# Shaping a nanobody interface against the Phd antitoxin

The target was the antitoxin Phd (prevent host death protein) from Bradyrhizobium: MSADDYAEMAEHYRRAKEATKDDFTRRFLEQMERSFRVLAASEAVLEGSRRTRDELERSPSKGPSDEP

The starting binder was a nanobody: EVQLVESGGGVVQPGGSLRLSCAASGFISSFRSMYWYRQAAGIERELIASIFGSSNTYYVDSVKGRFTISRDNSENTMYLQMNSLRAEDTGLYYCARYRPRRRGGVIVFSDGPDYWGQGTLVTVSS

Predicted complex (target, then binder):
Amino acid sequence: MSADDYAEMAEHYRRAKEATKDDFTRRFLEQMERSFRVLAASEAVLEGSRRTRDELERSPSKGPSDEP
Amino acid sequence: EVQLVESGGGVVQPGGSLRLSCAASGFISSFRSMYWYRQAAGIERELIASIFGSSNTYYVDSVKGRFTISRDNSENTMYLQMNSLRAEDTGLYYCARYRPRRRGGVIVFSDGPDYWGQGTLVTVSS
Repeated sequence: MSADDYAEMAEHYRRAKEATKDDFTRRFLEQMERSFRVLAASEAVLEGSRRTRDELERSPSKGPSDEP
Repeated sequence: EVQLVESGGGVVQPGGSLRLSCAASGFISSFRSMYWYRQAAGIERELIASIFGSSNTYYVDSVKGRFTISRDNSENTMYLQMNSLRAEDTGLYYCARYRPRRRGGVIVFSDGPDYWGQGTLVTVSS
């Protein structure tokens, strides 16, 4: 799932929380929202890292020093 | 552009069933959630059910166990199966979506839905 998918899932649970009156259910939905906010942030970092790697491969600073 | 068209409303006796559909067209993004709202006379529209993707669902307590939301991912169609209908379920039923906006590396959403269908009327009467 993409970072955008996780952000949308977090909003889905936030809206569900706002529509719910039961305290127990609201706390559960808030936990789901927070979890997907964390996943969205984490995946956004990973997507950024992949994008940076892809840019370096497309326009490399040439040389054998790029090898592990 | 984004268009939402509800269908399947009608008149039914208490205890009866109806199946609503919401056909979405004209969107380009990977936006994966859709929402059902209900409006009774003299009351604001209220969220009653929602779905993300094909399986992550939410229902308000008043419909849980009686209504089932589902979705056909390939056709952008959402359904609401309404069983054990009651007089208090009478109202206009809307499907709705939110418009995502990019802020930095993440998307954000407005507080209320940006897109609404025209609604389909459900009347539950003896």

Residues are numbered sequentially along each chain, not by an antibody scheme. The site lay mainly along the target's first helix, running from acidic Asp4, Asp5, Glu8 and Glu11, past His12 and Arg15, to Ala16, Ala19 and the loop residue Thr20. All three of the nanobody's binding loops, CDR1, CDR2 and CDR3, reached it. Every structure and outcome here was computed, and none was measured.

## 1. Tyr35→Ile + Arg102→Lys + Ile107→His

In the starting binder, Tyr35 of CDR1 lay against target Arg15, while in CDR3 Arg102 formed a salt bridge with target Asp4 and Ile107 rested on that same aspartate. The mutant came out far behind in the prediction. It could not be placed reliably on the target, so the damage could not be traced to one replacement, and the start remained the working design.

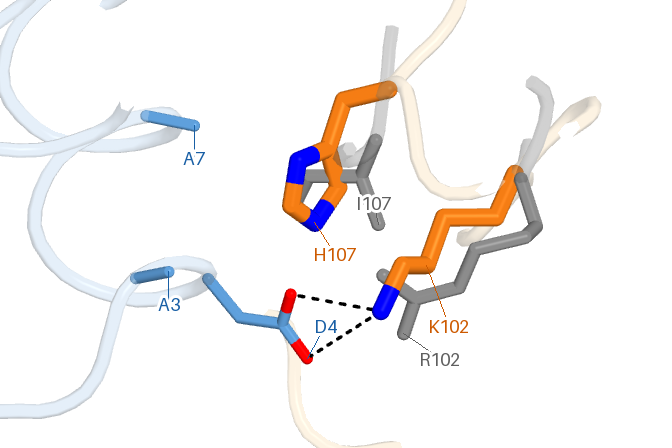
Ile107→His and Arg102→Lys near target Ala3, Asp4 and Ala7, with old side chains gray, new ones orange and target residues blue. The close-ups each come from a single predicted structure, whose polar contacts are dashed; the text follows the consensus of the predictions, so the two can differ.

## 2. Phe31→Met

Phe31 in CDR1 leaned on target Glu8. Methionine was expected to enhance affinity and entered the working design. It only grazed Glu8, and binder Tyr58 lost its hydrogen bond to the backbone of target Ala16, so the contacts did not explain the gain. A flexible chain may simply have fitted beside the glutamate more easily than a rigid ring.

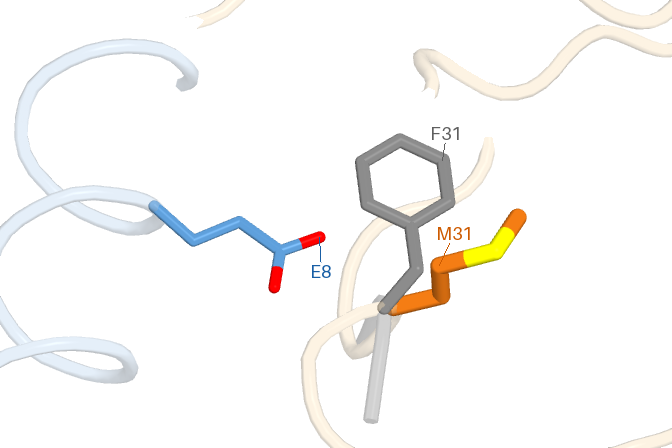
Phe31→Met beside target Glu8.

## 3. Arg102→Lys + Asp111→Ser + Gly112→Tyr

Within CDR3, Arg102 paired with target Asp4, Asp111 made a backbone hydrogen bond to target Arg15, and Gly112 brushed that arginine. The prediction put this mutant far behind the working design, with no dependable binding geometry. A shorter reach at 102, lost charge at 111 or crowding at 112 could each have contributed.

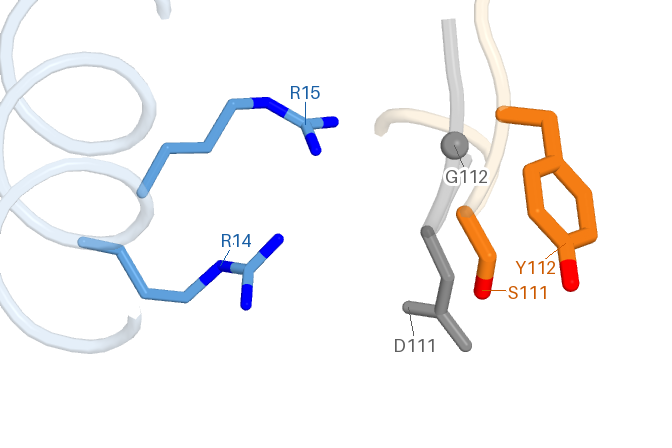
Asp111→Ser and Gly112→Tyr with target Arg14 and Arg15.

## 4. Ile51→His + Gly104→Glu + Gly112→Glu

Ile51 in CDR2 lightly touched target His12. In CDR3, Gly104 had no consistent partner and Gly112 skimmed target Arg15. Together the replacements were expected to reduce affinity and were dropped. The new side chains were no more engaged than the old, although binder Asn56 gained a hydrogen bond to target Tyr13. Extra negative charge near an acidic site, or altered loop structure, may have been the cost.

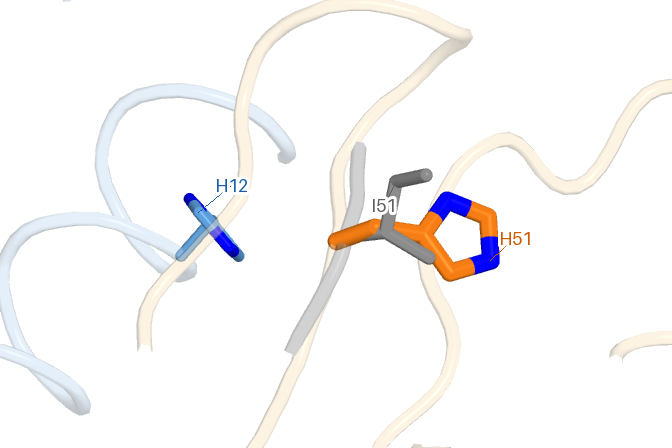
Ile51→His near target His12.

## 5. Arg32→Ser

Arg32 in CDR1 made a salt bridge with target Asp5 and a backbone hydrogen bond to target Glu8. Serine came out behind in the prediction, so arginine stayed. Both interactions vanished, as did a hydrogen bond from binder Ser33 to Glu8. New contacts elsewhere, including binder Met31 against Asp5, apparently could not make up for removing a positive charge from the acidic patch in this design.

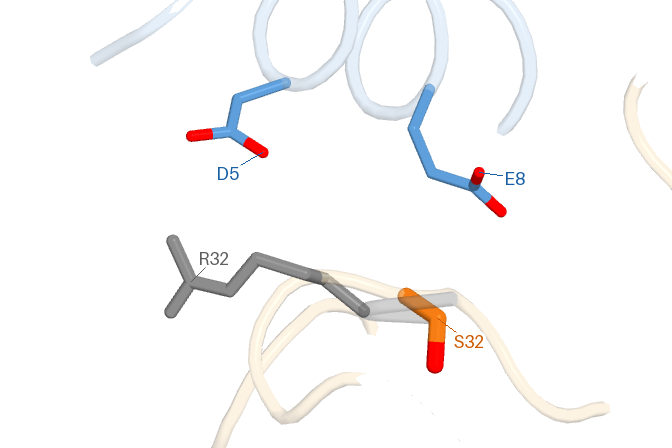
Arg32→Ser with target Asp5 and Glu8.

## 6. Phe109→Tyr

The ring of Phe109 in CDR3 lay across target Glu8 and Glu11. Adding a hydroxyl was expected to reduce affinity sharply, and phenylalanine was retained. Tyrosine touched the same residues, and binder Tyr58 even regained its bond to target Ala16, leaving no obvious explanation in the contacts. Possibly the hydroxyl lacked room, or had to shed water without finding a partner.

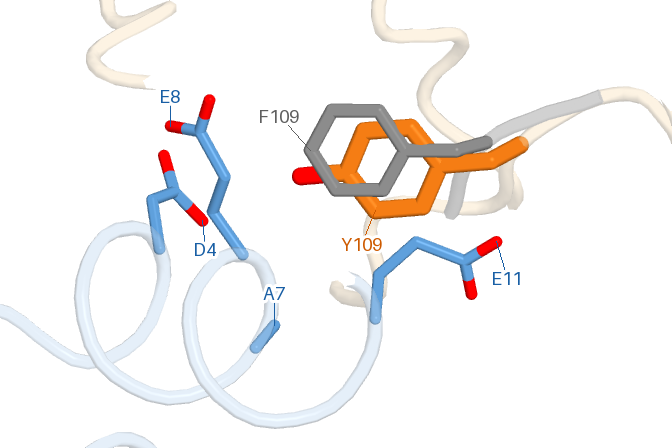
Phe109→Tyr among target Asp4, Ala7, Glu8 and Glu11.

## 7. Tyr58→Trp

Tyr58 in CDR2 covered target Ala16 and Ala19 and hydrogen-bonded to Thr20. Tryptophan came out about level in the prediction and was not adopted. It preserved those contacts and reached target Leu29, while binder Tyr35 lost contact with target His12. The small alanines seemed to leave space for a larger ring, but filling it brought no net benefit.

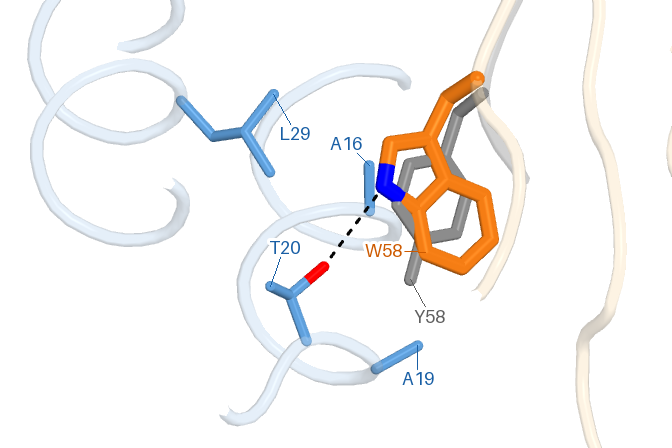
Tyr58→Trp facing target Ala16, Ala19, Thr20 and Leu29.

## 8. Asp111→Met

Asp111 in CDR3 held target Arg15 through a backbone hydrogen bond. The methionine mutant fell behind in the prediction and was set aside. That bond survived, though binder Tyr35 again parted from target His12. Aspartate may have offered a favorable charge near the arginine, or supported the loop's shape.

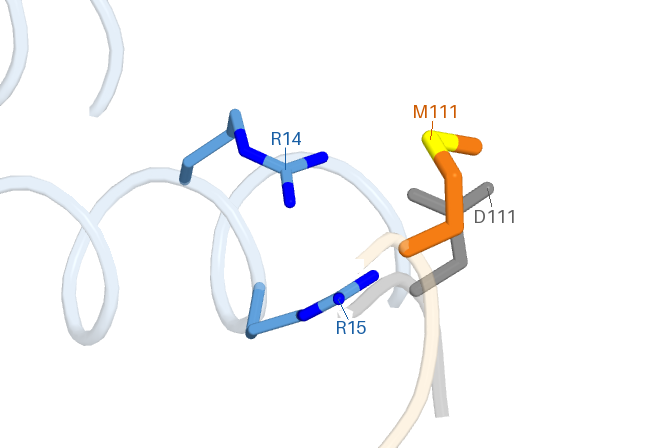
Asp111→Met beside target Arg14 and Arg15.

## 9. Pro100→Arg

Pro100 in CDR3 had no lasting contact with the target. Arginine came out ahead in the prediction and joined Met31 in the working design. It lay along target Asp4 and Glu8 and formed salt bridges with Asp5 and Glu8.

The binder also shifted: its Arg32 exchanged a salt bridge with Asp5 for one with Glu8, and its Met31 settled against target Met1 and Asp5. The likely benefit was a long, positive side chain reaching the acidic cluster from a previously unused position, though removing proline may also have freed the loop.

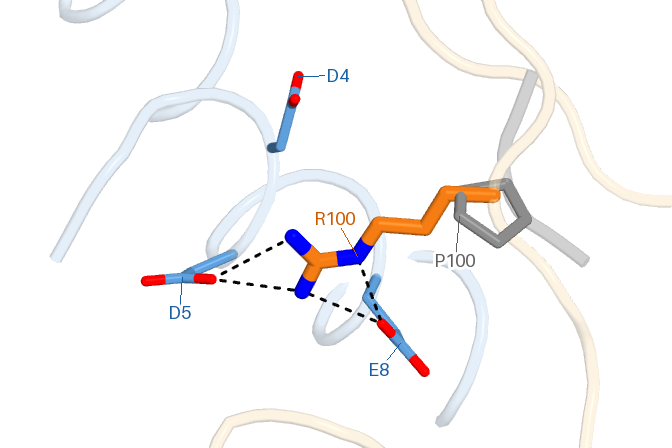
Pro100→Arg with target Asp4, Asp5 and Glu8.

## 10. Phe52→Leu + Tyr58→Trp + Arg100→Lys

Phe52 in CDR2 contacted target Met1, Glu8, Met9 and His12. Binder Tyr58 engaged target Ala16, Ala19 and Thr20, and binder Arg100 bridged Asp5 and Glu8. This combination was expected to reduce affinity greatly and was discarded. Leucine no longer reached Met1, tryptophan added target Leu29, and lysine paired only with target Asp4. Since tryptophan alone had been neutral earlier, the smaller side chain at 52 and the rearranged salt bridges were the likelier causes.

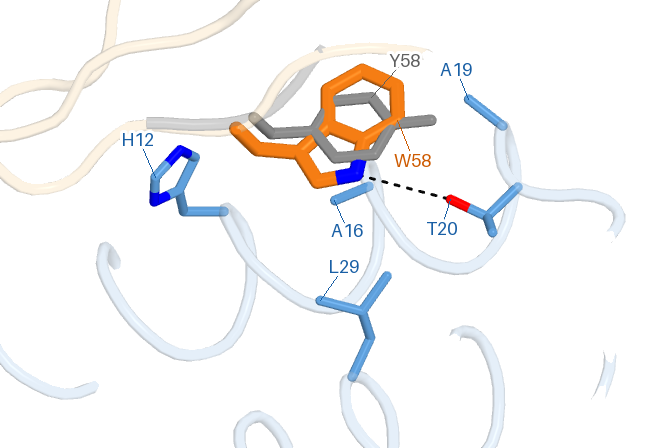
Tyr58→Trp with target His12, Ala16, Ala19, Thr20 and Leu29.

## 11. Ser33→His + Asn56→Leu + Phe109→Asn

Ser33 in CDR1 hydrogen-bonded to target Glu8, Asn56 in CDR2 did so to target Tyr13, and Phe109 in CDR3 covered Glu8 and Glu11. The mutant trailed the working design by a wide margin in the prediction, and no trustworthy complex emerged. Disturbing hydrogen bonds and an aromatic contact across all three loops was plausibly too much at once.

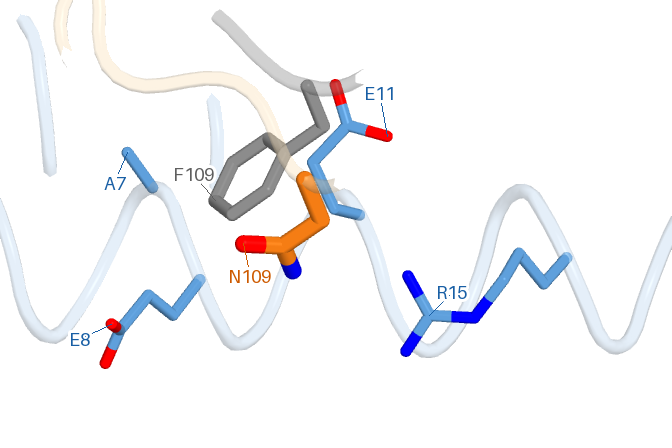
Phe109→Asn near target Ala7, Glu8, Glu11 and Arg15.

## 12. Arg100→Lys

Binder Arg100, salt-bridged to target Asp5 and Glu8, was now replaced on its own. Lysine came out far behind in the prediction, and arginine was kept. The lysine again turned to target Asp4, giving up the original bridges. Positive charge alone thus seemed insufficient, probably because arginine's broad guanidinium group can span neighboring carboxylates more readily than lysine's compact amino group.

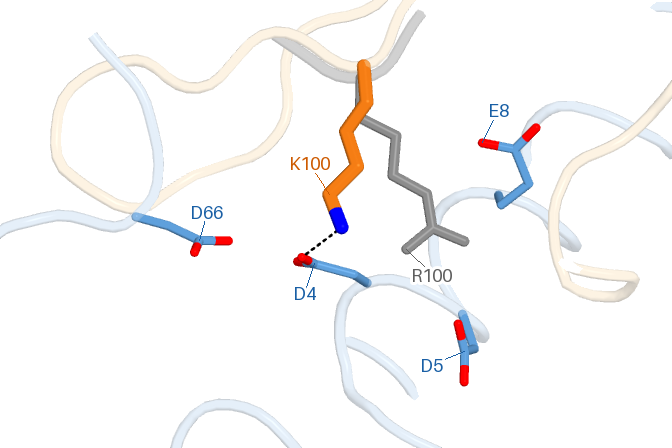
Arg100→Lys with target Asp4, Asp5, Glu8 and Asp66.

## 13. Arg32→Ser + Tyr58→Phe + Tyr98→Glu

Binder Arg32 paired with target Glu8. Binder Tyr58 covered target Ala16 and Ala19, hydrogen-bonding to Thr20 and the Ala19 backbone, and Tyr98 in CDR3 rested on target Arg15. The set was expected to enhance affinity, and all three replacements passed into the working design.

Glu98 formed a salt bridge with Arg15, despite sitting near the like charge of target Glu11. Phe58 kept the alanine contacts without the hydrogen bonds, Ser32 scarcely met Glu8, and framework Leu47 closed onto target Arg15 and Ala19. The new salt bridge was a plausible source of the gain, but no mutant isolated it. Ser32, unfavorable earlier, may have become tolerable once Arg100 served the acidic patch, or its cost may have been outweighed.

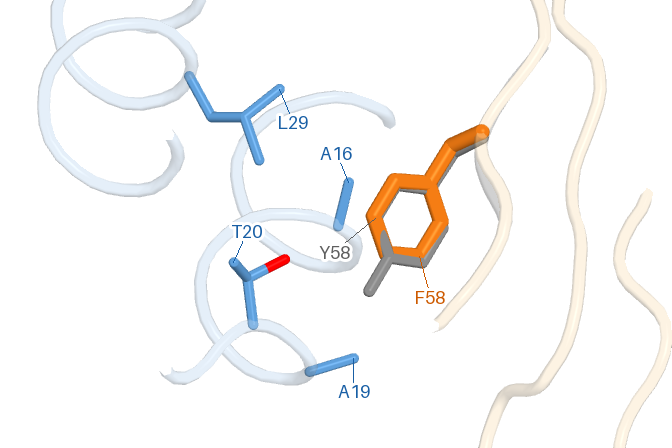
Tyr58→Phe facing target Ala16, Ala19, Thr20 and Leu29.

## 14. Ser33→Tyr + Arg102→Lys + Gly112→Trp

Binder Ser33 sat against target Glu8 and His12, with a backbone hydrogen bond to the former. In CDR3, Arg102 paired with target Asp4 and Gly112 just reached target Arg15. The prediction placed the mutant behind, and it was not kept. Tyr33 added contact with target Met9 and a hydrogen bond to His12, Lys102 maintained the salt bridge, and Trp112 made a backbone hydrogen bond to Arg15. However, binder Phe52 lost its hold on target Met1, Glu8 and His12, suggesting that the bulky tyrosine had displaced a useful neighbor.

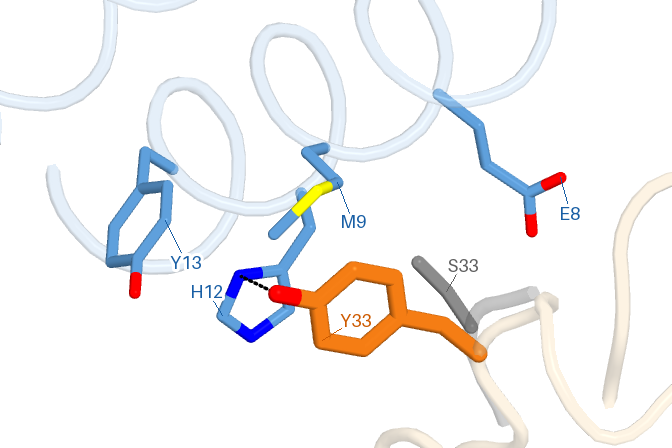
Ser33→Tyr among target Glu8, Met9, His12 and Tyr13.

## 15. Asn56→Pro + Ile107→Val + Gly112→Glu

Asn56 in CDR2 hydrogen-bonded to target Tyr13, while in CDR3 Ile107 leaned on target Asp4 and Gly112 grazed target Arg15. Predicted affinity was essentially unchanged, and the working design stood. Proline gave up the hydrogen bond, valine still met Asp4, and glutamate formed no salt bridge with Arg15. These positions appeared tolerant, although opposing effects could have canceled.

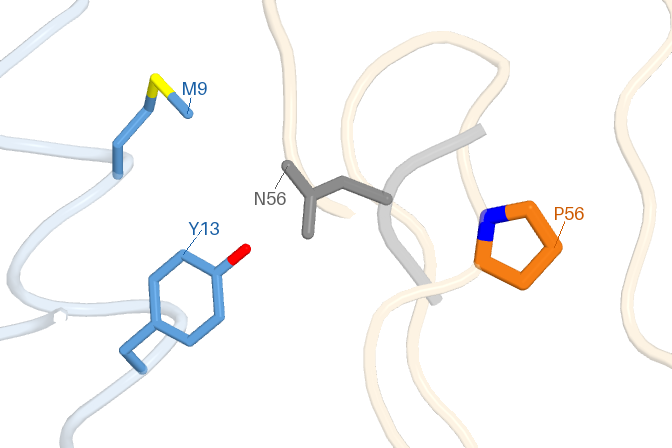
Asn56→Pro near target Met9 and Tyr13.

## 16. Gly112→Thr

Gly112 in CDR3 made only glancing contact with target Arg15. Threonine finished roughly even in the prediction, so glycine remained. The contact stayed marginal, as might be expected for a modest side chain at the rim of an interface.

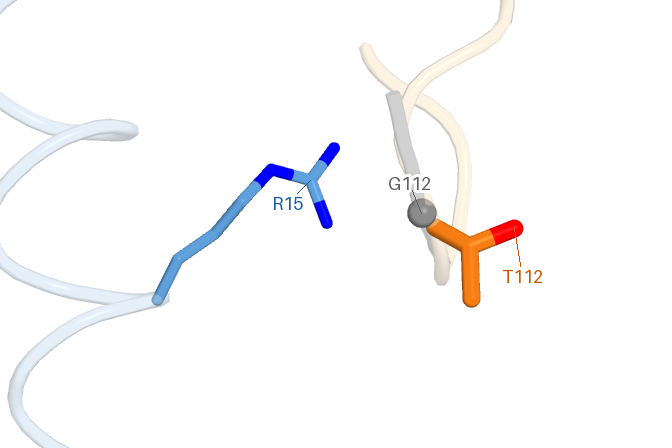
Gly112→Thr beside target Arg15.

## The final design and what this target wants

The best design came from mutant 13 and carried Phe31→Met + Arg32→Ser + Tyr58→Phe + Tyr98→Glu + Pro100→Arg. It came out far ahead of the start in the prediction, with a confidently modelled interface.

Final sequence: EVQLVESGGGVVQPGGSLRLSCAASGFISSMSSMYWYRQAAGIERELIASIFGSSNTFYVDSVKGRFTISRDNSENTMYLQMNSLRAEDTGLYYCARERRRRRGGVIVFSDGPDYWGQGTLVTVSS

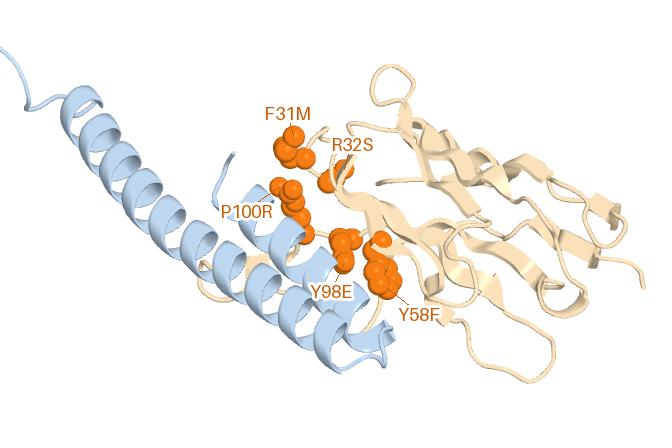
The whole final complex, with the target pale blue, the binder pale orange and side chains that differ from the start as orange spheres.

The predictions favored a binder whose charges complemented those along the helix. At the acidic end, that meant arginine specifically at binder position 100, bridging target Asp5 and Glu8, with Arg102 facing target Asp4. Lysine at 102 appeared only in losing combinations but was never tested alone. Farther along, target Arg15 was met by binder Glu98 and by backbone hydrogen bonds involving Ser110 and Asp111, with aspartate preferred over methionine at 111.

Around these charges, the predictions favored close-fitting nonpolar side chains: Met31 against target Met1 and Asp5, Phe52 over target Met1, Glu8, Met9 and His12, and Phe109 across target Ala7, Glu8 and Glu11. Position 58 accepted different aromatic rings over target Ala16 and Ala19, while position 33 seemed best kept small.

The clearest things to avoid were lysine at 100 and tyrosine at 109, both conservative on paper yet very costly to predicted affinity. The predictions also argued against removing Arg32 before another arginine reached Asp5 and Glu8, and against bulk that gained contacts at the expense of Phe52.